User: A phenylalanine lies on one strand of my target site, among tyrosines, prolines and aliphatic side chains. The target is a DUF5640 domain-containing protein from Bacteroidales, and the binder is a nanobody.

Target: MKNILFTLFAILILTSCSKDEEDWTELNSNNIIGYWSTGIEGTHKLLSFDEDGTGSFGIYSNATPISFQMFDYKIEEGRIYIYDVYPDEKTPYYLDCKISGTTLKVETGSEAGTYKKQK

Starting nanobody: EVQLVESGGGLVQPGGSLTLSCAASGFGFDFDIDAWYRQAPGKKRELVAYILENGKASYMDSVKGRFTISRDNAKNSVYLQMNSLRAEDTAVYYCAKEVLYPNDDGITIIIYWGQGTLVTVSS

This is the structural model for those sequences.
Amino acid sequence: MKNILFTLFAILILTSCSKDEEDWTELNSNNIIGYWSTGIEGTHKLLSFDEDGTGSFGIYSNATPISFQMFDYKIEEGRIYIYDVYPDEKTPYYLDCKISGTTLKVETGSEAGTYKKQK
Amino acid sequence: EVQLVESGGGLVQPGGSLTLSCAASGFGFDFDIDAWYRQAPGKKRELVAYILENGKASYMDSVKGRFTISRDNAKNSVYLQMNSLRAEDTAVYYCAKEVLYPNDDGITIIIYWGQGTLVTVSS
């Protein structure tokens, strides 16, 4: 029983690792919610999006934050519009990204990277 | 077991000063973001200031130059010095500690909150 489930899980993982435009879905206010990280050790990036329209971006060295900002956001036509960035003010901007299940790929900017959903 | 306790709130006249304190206990690690938030009646909670482990501090625009966040690691305490207080600074102030817990399969993030301390700025 366990070996069968492990085999099916391994096959599913291998299949979902193939790059394909059909694996990406439209980003929306539901599927973006949560914490997203590019890693768990070394230098990595963390993005968070909350249901109340707030979020954060941080860069970490292992568990130690080395930079951190808060923002408001909303989803506009499948893109993330970032505004009211603080404490260091920035002109509002869009994150161009793709999402597939628990993978979020941010295409450009300081937030660029491939993130996995955490928790 | 894990606890944040605020103190130092009270009633103060415009132009006055207060120092808020946040004592932490029960934490077994040193890697966190310490922050002060505030919430005025009918408004959402907003980030006032934070301090990183390396001592870098950041502030919302409306408090820059008036408020100072600091940390005393020996006392496990975080402070918010509030000077030149204004009526719009009236709120319940909360300290918060964001802790990142790495594990074998990923990251768990927990934000711990204090109970809040009321600051009233009124003539």
């Amino acid at each position: 029983m366990k070996n069968i489930l492990f085999t099916l899980f391994a096959i599913l993982i291998l299949t979902s690792c193939s790059k394909d435009e059909e694996d990406w879905t439209e980003l929306n206010s539901n599927n973006i919610i949560g914490y997203w990280s590019t890693g768990i050790e070394g230098t990595h990036k963390l993005l968070s999006f909350d249901e109340d329209g707030t979020g954060s971006f941080g860069i970490y060295s292992n568990a130690t934050p080395i930079s951190f900002q808060m923002f408001d956001y909303k989803i506009e036509e499948g893109r993330i519009y970032i505004y009211d960035v603080y404490p260091d003010e920035k002109t509002p901007y869009y994150l161009d990204c793709k999402i597939s299940g628990t993978t979020l790929k941010v295409e450009t900017g300081s937030e660029a990277g491939t993130y996995k959903k955490q928790k | 077991e894990v606890q944040l306790v605020e103190s130092g709130g009270g009633l103060v006249q415009p132009g006055g000063s207060l120092t808020l304190s946040c004592a932490a206990s029960g934490f077994g690690f040193d890697f966190d973001i310490d922050a002060w938030y505030r919430q005025a009646p009918g408004k959402k909670r907003e980030l006032v200031a934070y301090i990183l482990e390396n001592g870098k501090a950041s502030y919302m625009d409306s408090v820059k130059g008036r408020f100072t966040i600091s940390r005393d690691n020996a006392k496990n305490s975080v402070y918010l010095q509030m000077n030149s207080l204004r009526a719009e600074d009236t709120a319940v102030y909360y300290c918060a500690k964001e802790v990142l817990y790495p594990n074998d399969d990923g990251i768990t993030i927990i934000i711990y909150w204090g109970q809040g301390t009321l600051v009233t700025v009124s003539s």

How do they fit together?

Advisor: That phenylalanine, target Phe68, meets the binder's Ile33 in CDR1 and Tyr50 in CDR2, while CDR3 reaches across target Tyr35, Ile40 and Leu46. Numbering is sequential along each chain, not an antibody scheme. All structures and binding effects here are computed rather than measured.

User: The first round is Leu100Ile/Ile107Gln, in CDR3. Leu100 rests on target Tyr60 and Ala63; Ile107 contacts target Ile40 and Gln118, with a backbone hydrogen bond to the latter. What's the predicted effect on binding?

Advisor: Negative, so the starting design remains our baseline. No reliable pose emerges. Moving one side chain's branch point and making the other polar may spoil hydrophobic packing.

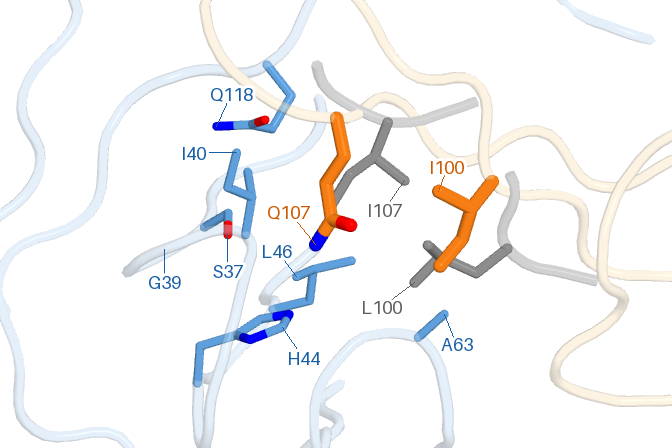
Leu100Ile/Ile107Gln near target Ile40, Leu46, Ala63 and Gln118, with old side chains gray, new ones orange and target residues blue. Throughout, dashed lines are the polar contacts of just the one model drawn; the discussion ignores those that don't recur across predictions.

User: Binder Gly106 grazes target Ile40 and Gln118, and Ile109 sits against target Tyr35 and Leu46. Is Gly106Ser/Ile109Leu an improvement or a regression?

Advisor: A predicted improvement, and the new baseline. Ser106 stays peripheral, while Leu109 keeps target Tyr35 but loses Leu46. The contacts don't explain the gain.

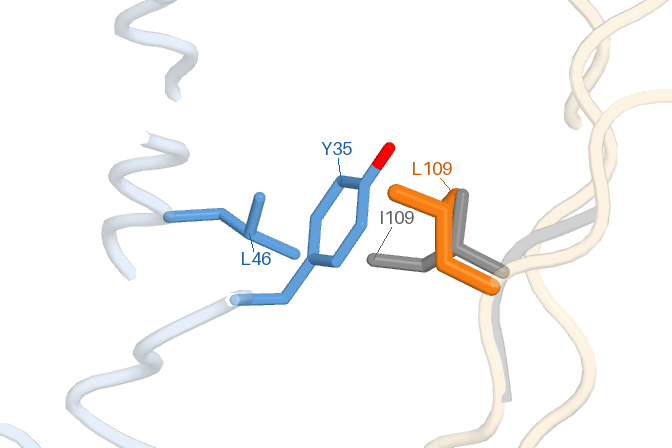
Ile109Leu beside target Tyr35 and Leu46.

User: Asp32 in CDR1 only brushes target Pro65. Does binding go down after Asp32Ser?

Advisor: No, predicted binding goes up, and the substitution is kept. Ser32 makes equally little contact, but binder Leu47 and Leu52 settle against target Pro87 and Ile66, respectively. Removing a charge beside a nonpolar patch may help the binder seat.

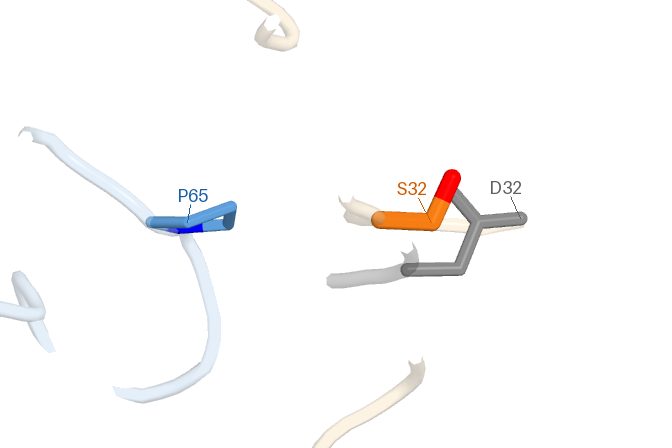
Asp32Ser beside target Pro65.

User: Binder Phe31 now leans on target Thr64, Asp105 skims target Ile40, and Ile111 has no stable contact. Is Phe31Pro/Asp105Gly/Ile111Asp likely to make the binder stickier?

Advisor: Yes, it is predicted to be stickier, and all three carry forward. Pro31 contacts target Ala63 and Thr64, and binder Leu109 picks up target Leu46. A compact, rigid proline may suit this turn of the target, though no substitution can be credited alone.

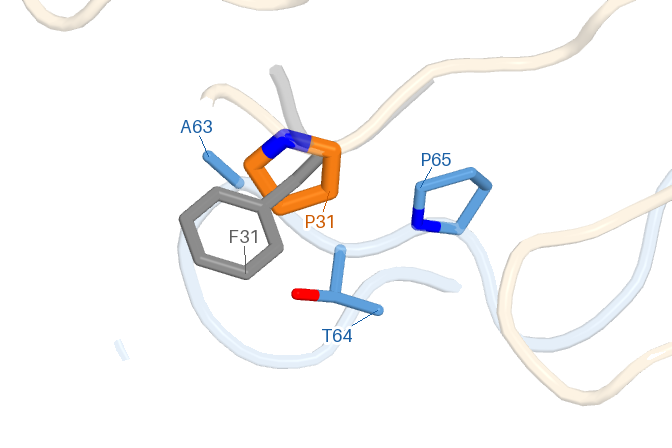
Phe31Pro near target Ala63, Thr64 and Pro65.

User: Binder Ile33 lies against target Pro65 and Phe68. Tyr50 contacts target Phe68 and Pro87, hydrogen bonding to the Phe68 backbone. Leu109 covers target Tyr35 and Leu46, with a backbone hydrogen bond to Tyr35. What is the net effect of Ile33Leu/Tyr50Asp/Leu109Thr?

Advisor: A large net loss in predicted binding, so the baseline stands. The variant cannot be placed with confidence. Aspartate and threonine probably supply too little nonpolar surface, but three contact positions change at once.

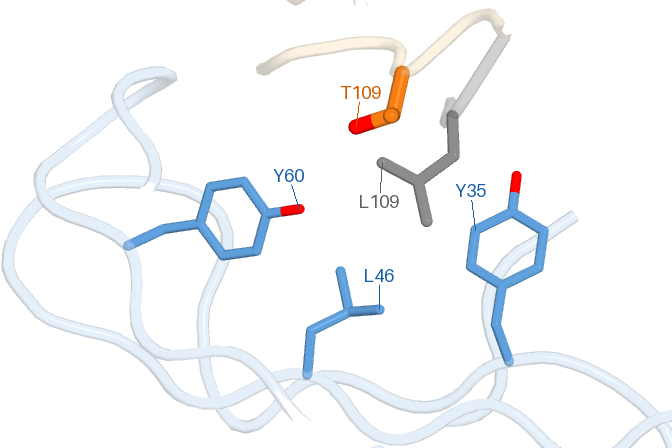
Leu109Thr, overlaid on the earlier design's pose, near target Tyr35, Leu46 and Tyr60.

User: Binder Tyr50 holds target Phe68 and Pro87, and Ile107 now touches target Ile40, Leu46 and Gln118. Does Tyr50Val/Ile107Gly give better affinity than the baseline?

Advisor: No, far poorer predicted affinity, and the pair is dropped. Both new residues hardly reach the target, and the hydrogen bonds to target Phe68 and Gln118 disappear. The smaller residues likely leave both patches uncovered.

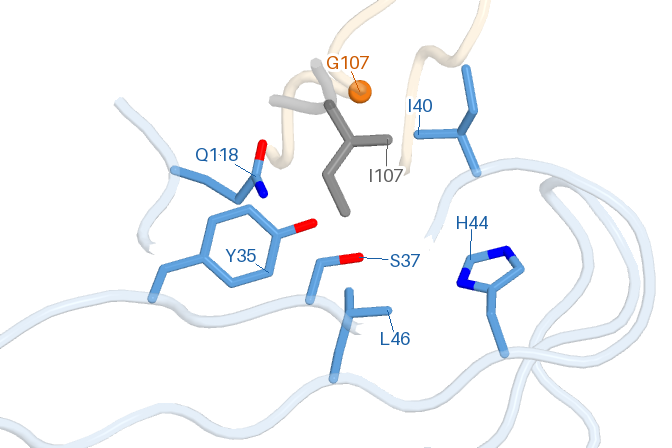
Ile107Gly near target Ile40, Leu46 and Gln118.

User: Binder Gly105 grazes target Ile40, while Leu109 sits on target Tyr35 and Leu46. What's the effect of Gly105Ile/Leu109Trp?

Advisor: Strongly negative in the prediction, so neither is kept. Ile105 adds little. Trp109 extends to target Ser48 and Phe68 but loses the backbone hydrogen bond to Tyr35. Binder Pro102 gains target Ala63, while Ile107 loses target Leu46. The bulky indole may displace CDR3: touching more residues need not mean fitting better.

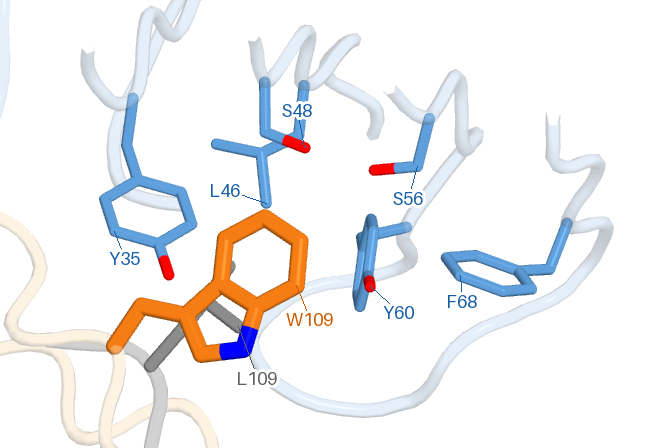
Leu109Trp among target Tyr35, Leu46, Ser48 and Phe68.

User: Glu98 in CDR3 lightly touches target Tyr60 and Phe68. Is Glu98Ile an improvement or a regression?

Advisor: Neither; it is predicted to perform on par, and Glu98 stays. Ile98 only brushes target Phe68, and binder Glu53 and Ile107 lose target Thr64 and Leu46, respectively. Isoleucine may be too distant from the rings for its hydrophobicity to pay.

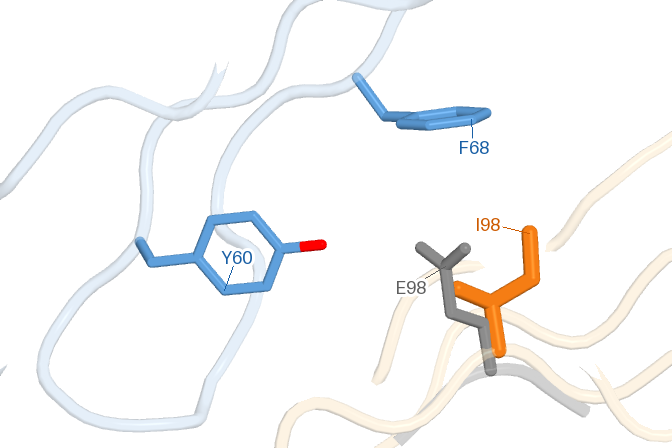
Glu98Ile near target Tyr60 and Phe68.

User: Gly28 in CDR1 has no lasting target contact. Does binding drop after Gly28Thr?

Advisor: No, modelled binding stays level, and the baseline is unchanged. Thr28 also finds no partner, which probably explains the indifference, although binder Glu53 slips off target Thr64.

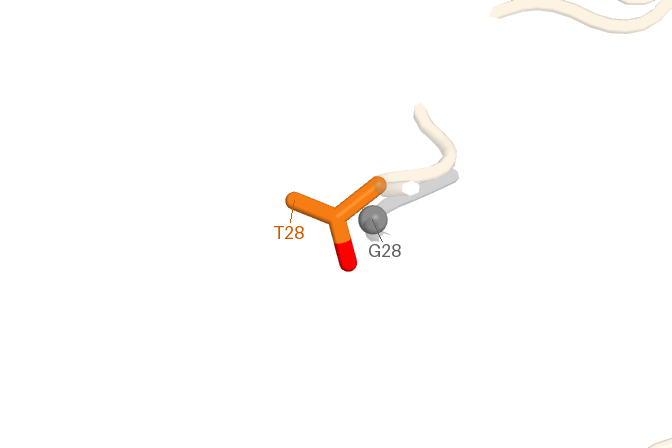
Gly28Thr, with no target residue close enough to draw.

User: Binder Ile33 nestles against target Pro65 and Phe68, and Ser106 skims target Ile40 and Gln118. Is Ile33Tyr/Ser106Val likely to be stickier?

Advisor: No, it is predicted to be much less sticky and is discarded. There is no dependable pose to inspect. Tyrosine may be too large for the space isoleucine fills, though valine could also strain CDR3.

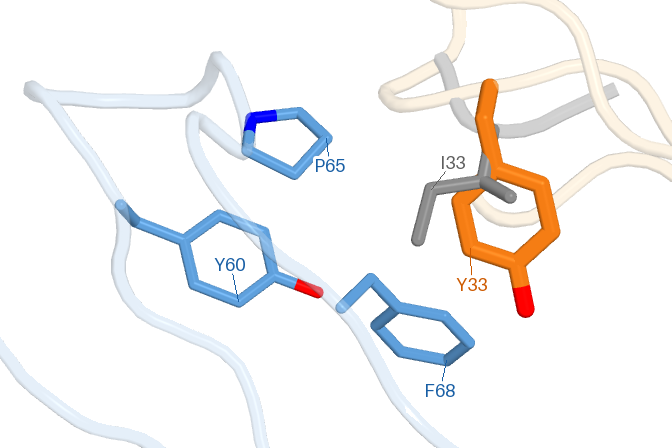
Ile33Tyr near target Tyr60, Pro65 and Phe68.

User: Binder Ser32 just reaches target Pro65, and Ser106 has the same light contacts. What is the net effect of Ser32Glu/Ser106Leu?

Advisor: A large computed loss in binding, so both serines stay. The new residues make only glancing contacts, while binder Leu52, Glu53 and Ile107 lose target Ser67, Thr64 and Leu46, respectively. An unfavorable negative charge at binder position 32 would fit the earlier gain from removing aspartate, but leucine may contribute.

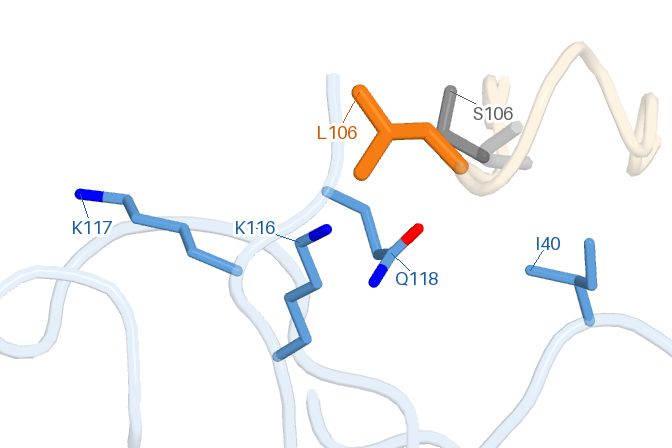
Ser106Leu near target Ile40, Lys117 and Gln118.

User: Binder Pro31 rests on target Ala63 and Thr64, with Ser106 still at the rim. Does Pro31Ala/Ser106Tyr give better affinity?

Advisor: No, about equal predicted affinity, and the baseline holds. Ala31 keeps only target Thr64, Tyr106 reaches target Lys119, and binder Glu53 and Ile107 again lose target Thr64 and Leu46. Gains and losses may cancel, and bulk alone seems tolerable at binder position 106.

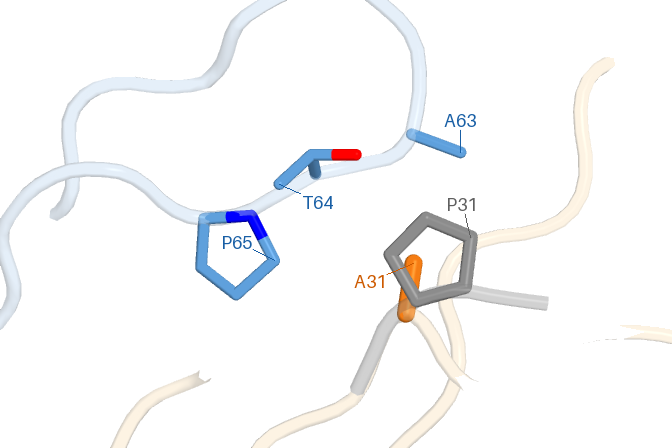
Pro31Ala near target Ala63, Thr64 and Pro65.

User: In the baseline's CDR3, Pro102 has no consistent contact and Thr108 brushes target Tyr35. What's the effect of Pro102Ile/Thr108Arg?

Advisor: Positive, by prediction, making this the baseline. Ile102 fits against target Ile40, Asn62 and Ala63, while Arg108 only grazes target Tyr35. Binder Leu100 gives up target Ala63, and Ile107 loses target Leu46 and its hydrogen bond to Gln118. The new packing across two target loops plausibly outweighs those losses, although this round doesn't separate the substitutions.

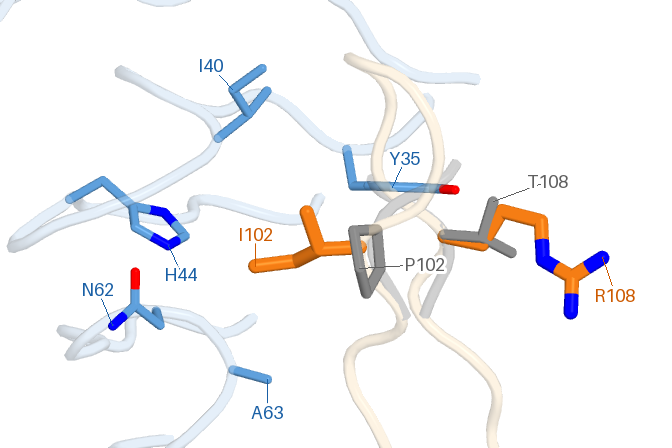
Pro102Ile/Thr108Arg near target Tyr35, Ile40, Asn62 and Ala63.

User: Binder Pro31 meets target Ala63 and Thr64, Tyr50 holds target Phe68 and Pro87, and Leu100 touches target Tyr60. Is Pro31Asn/Tyr50Arg/Leu100Thr an improvement or a regression?

Advisor: A large predicted regression, so it is set aside. No trustworthy pose emerges. Placing three more polar side chains against largely nonpolar surface is a likely cause.

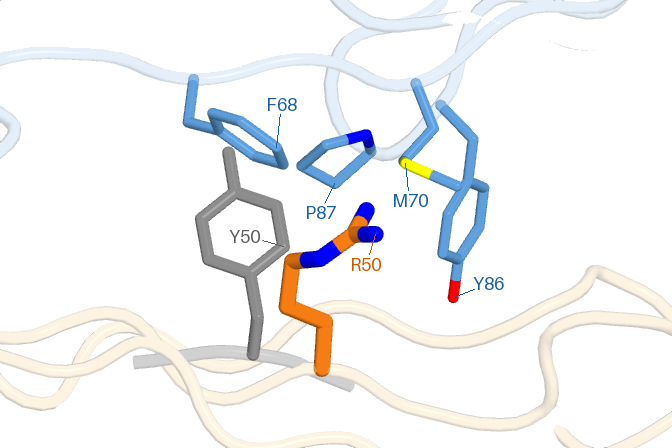
Tyr50Arg near target Phe68, Met70, Tyr86 and Pro87.

User: Glu53 in CDR2 leans on target Thr64. Does binding go down after Glu53Tyr?

Advisor: No, it is expected to stay level, and Glu53 is retained. Tyr53 merely skims target Thr64 and Pro65, suggesting that the original contact contributes little.

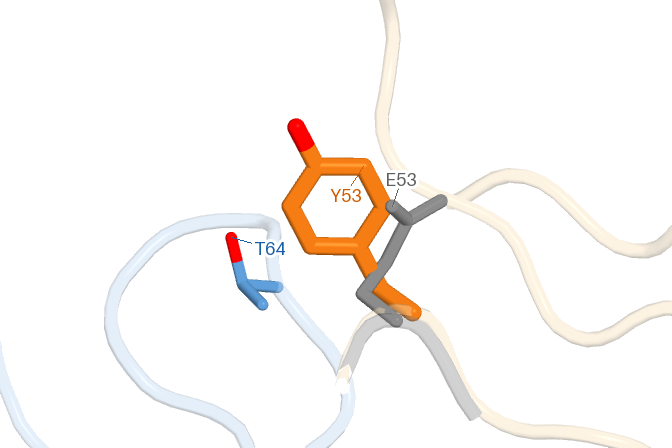
Glu53Tyr beside target Thr64.

User: In CDR2, Tyr50 engages target Phe68 and Pro87, Glu53 touches target Thr64, and Ser58 hydrogen bonds to target Asp88. Is Tyr50Pro/Glu53Ser/Ser58Ala likely to be stickier?

Advisor: No, it is predicted to be less sticky and is not adopted. Pro50 and Ser53 make only faint contact, and the hydrogen bonds to target Phe68 and Asp88 vanish. Ala58 meets target Pro87 and binder Leu100 regains target Ala63, apparently too little to compensate.

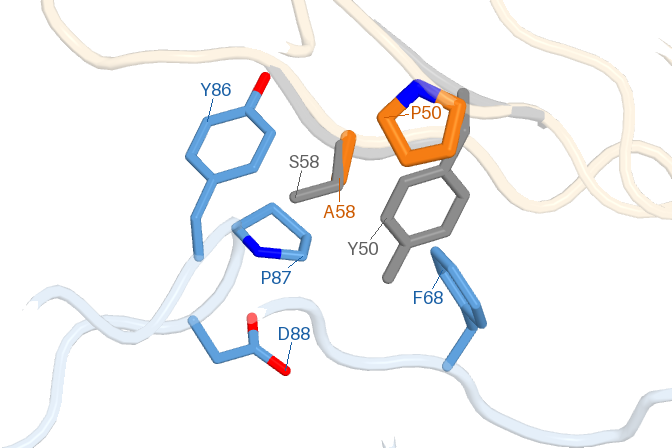
Tyr50Pro/Ser58Ala near target Phe68, Tyr86, Pro87 and Asp88.

User: Which design comes out best overall?

Advisor: The one carrying Phe31Pro/Asp32Ser/Pro102Ile/Asp105Gly/Gly106Ser/Thr108Arg/Ile109Leu/Ile111Asp. It is predicted to bind far better than the start, with a confidently modelled interface.

Its sequence: EVQLVESGGGLVQPGGSLTLSCAASGFGFDPSIDAWYRQAPGKKRELVAYILENGKASYMDSVKGRFTISRDNAKNSVYLQMNSLRAEDTAVYYCAKEVLYINDGSIRLIDYWGQGTLVTVSS

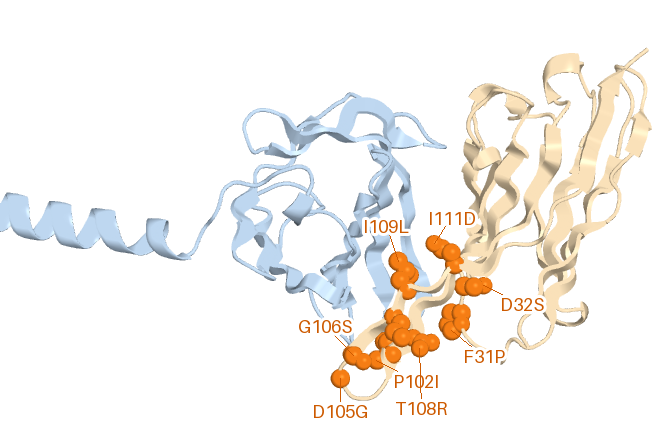
The whole final complex, with the target pale blue, the binder pale orange and side chains that differ from the start as orange spheres.

User: So what does this target want from a binder?

Advisor: The predictions favor closely fitted hydrophobic contacts supported by backbone hydrogen bonds. Around target Phe68, that means binder Ile33 and Tyr50, whose side chain supplies both packing and a hydrogen bond. Every variant replacing either fares worse, though always alongside other substitutions.

In CDR3, they favor medium aliphatic side chains: Leu100 on target Tyr60, Ile102 between target Ile40 and Ala63, Ile107 on target Ile40 and Gln118, and Leu109 on target Tyr35 and Leu46. In CDR1, they favor a small, neutral residue at 32 and accommodate proline at 31.

The framework adds contacts that no round tests: binder Tyr37 and Leu47 cover target Met70, while binder Lys44 and Lys64 form salt bridges with target Asp72 and Asp88, respectively.

The predictions argue against shrinking the main hydrophobic contacts or making them polar, and probably against large aromatics at binder positions 33 and 109 or an acid at 32. The substitutions tried alone at binder positions 28, 53 and 98 make little predicted difference.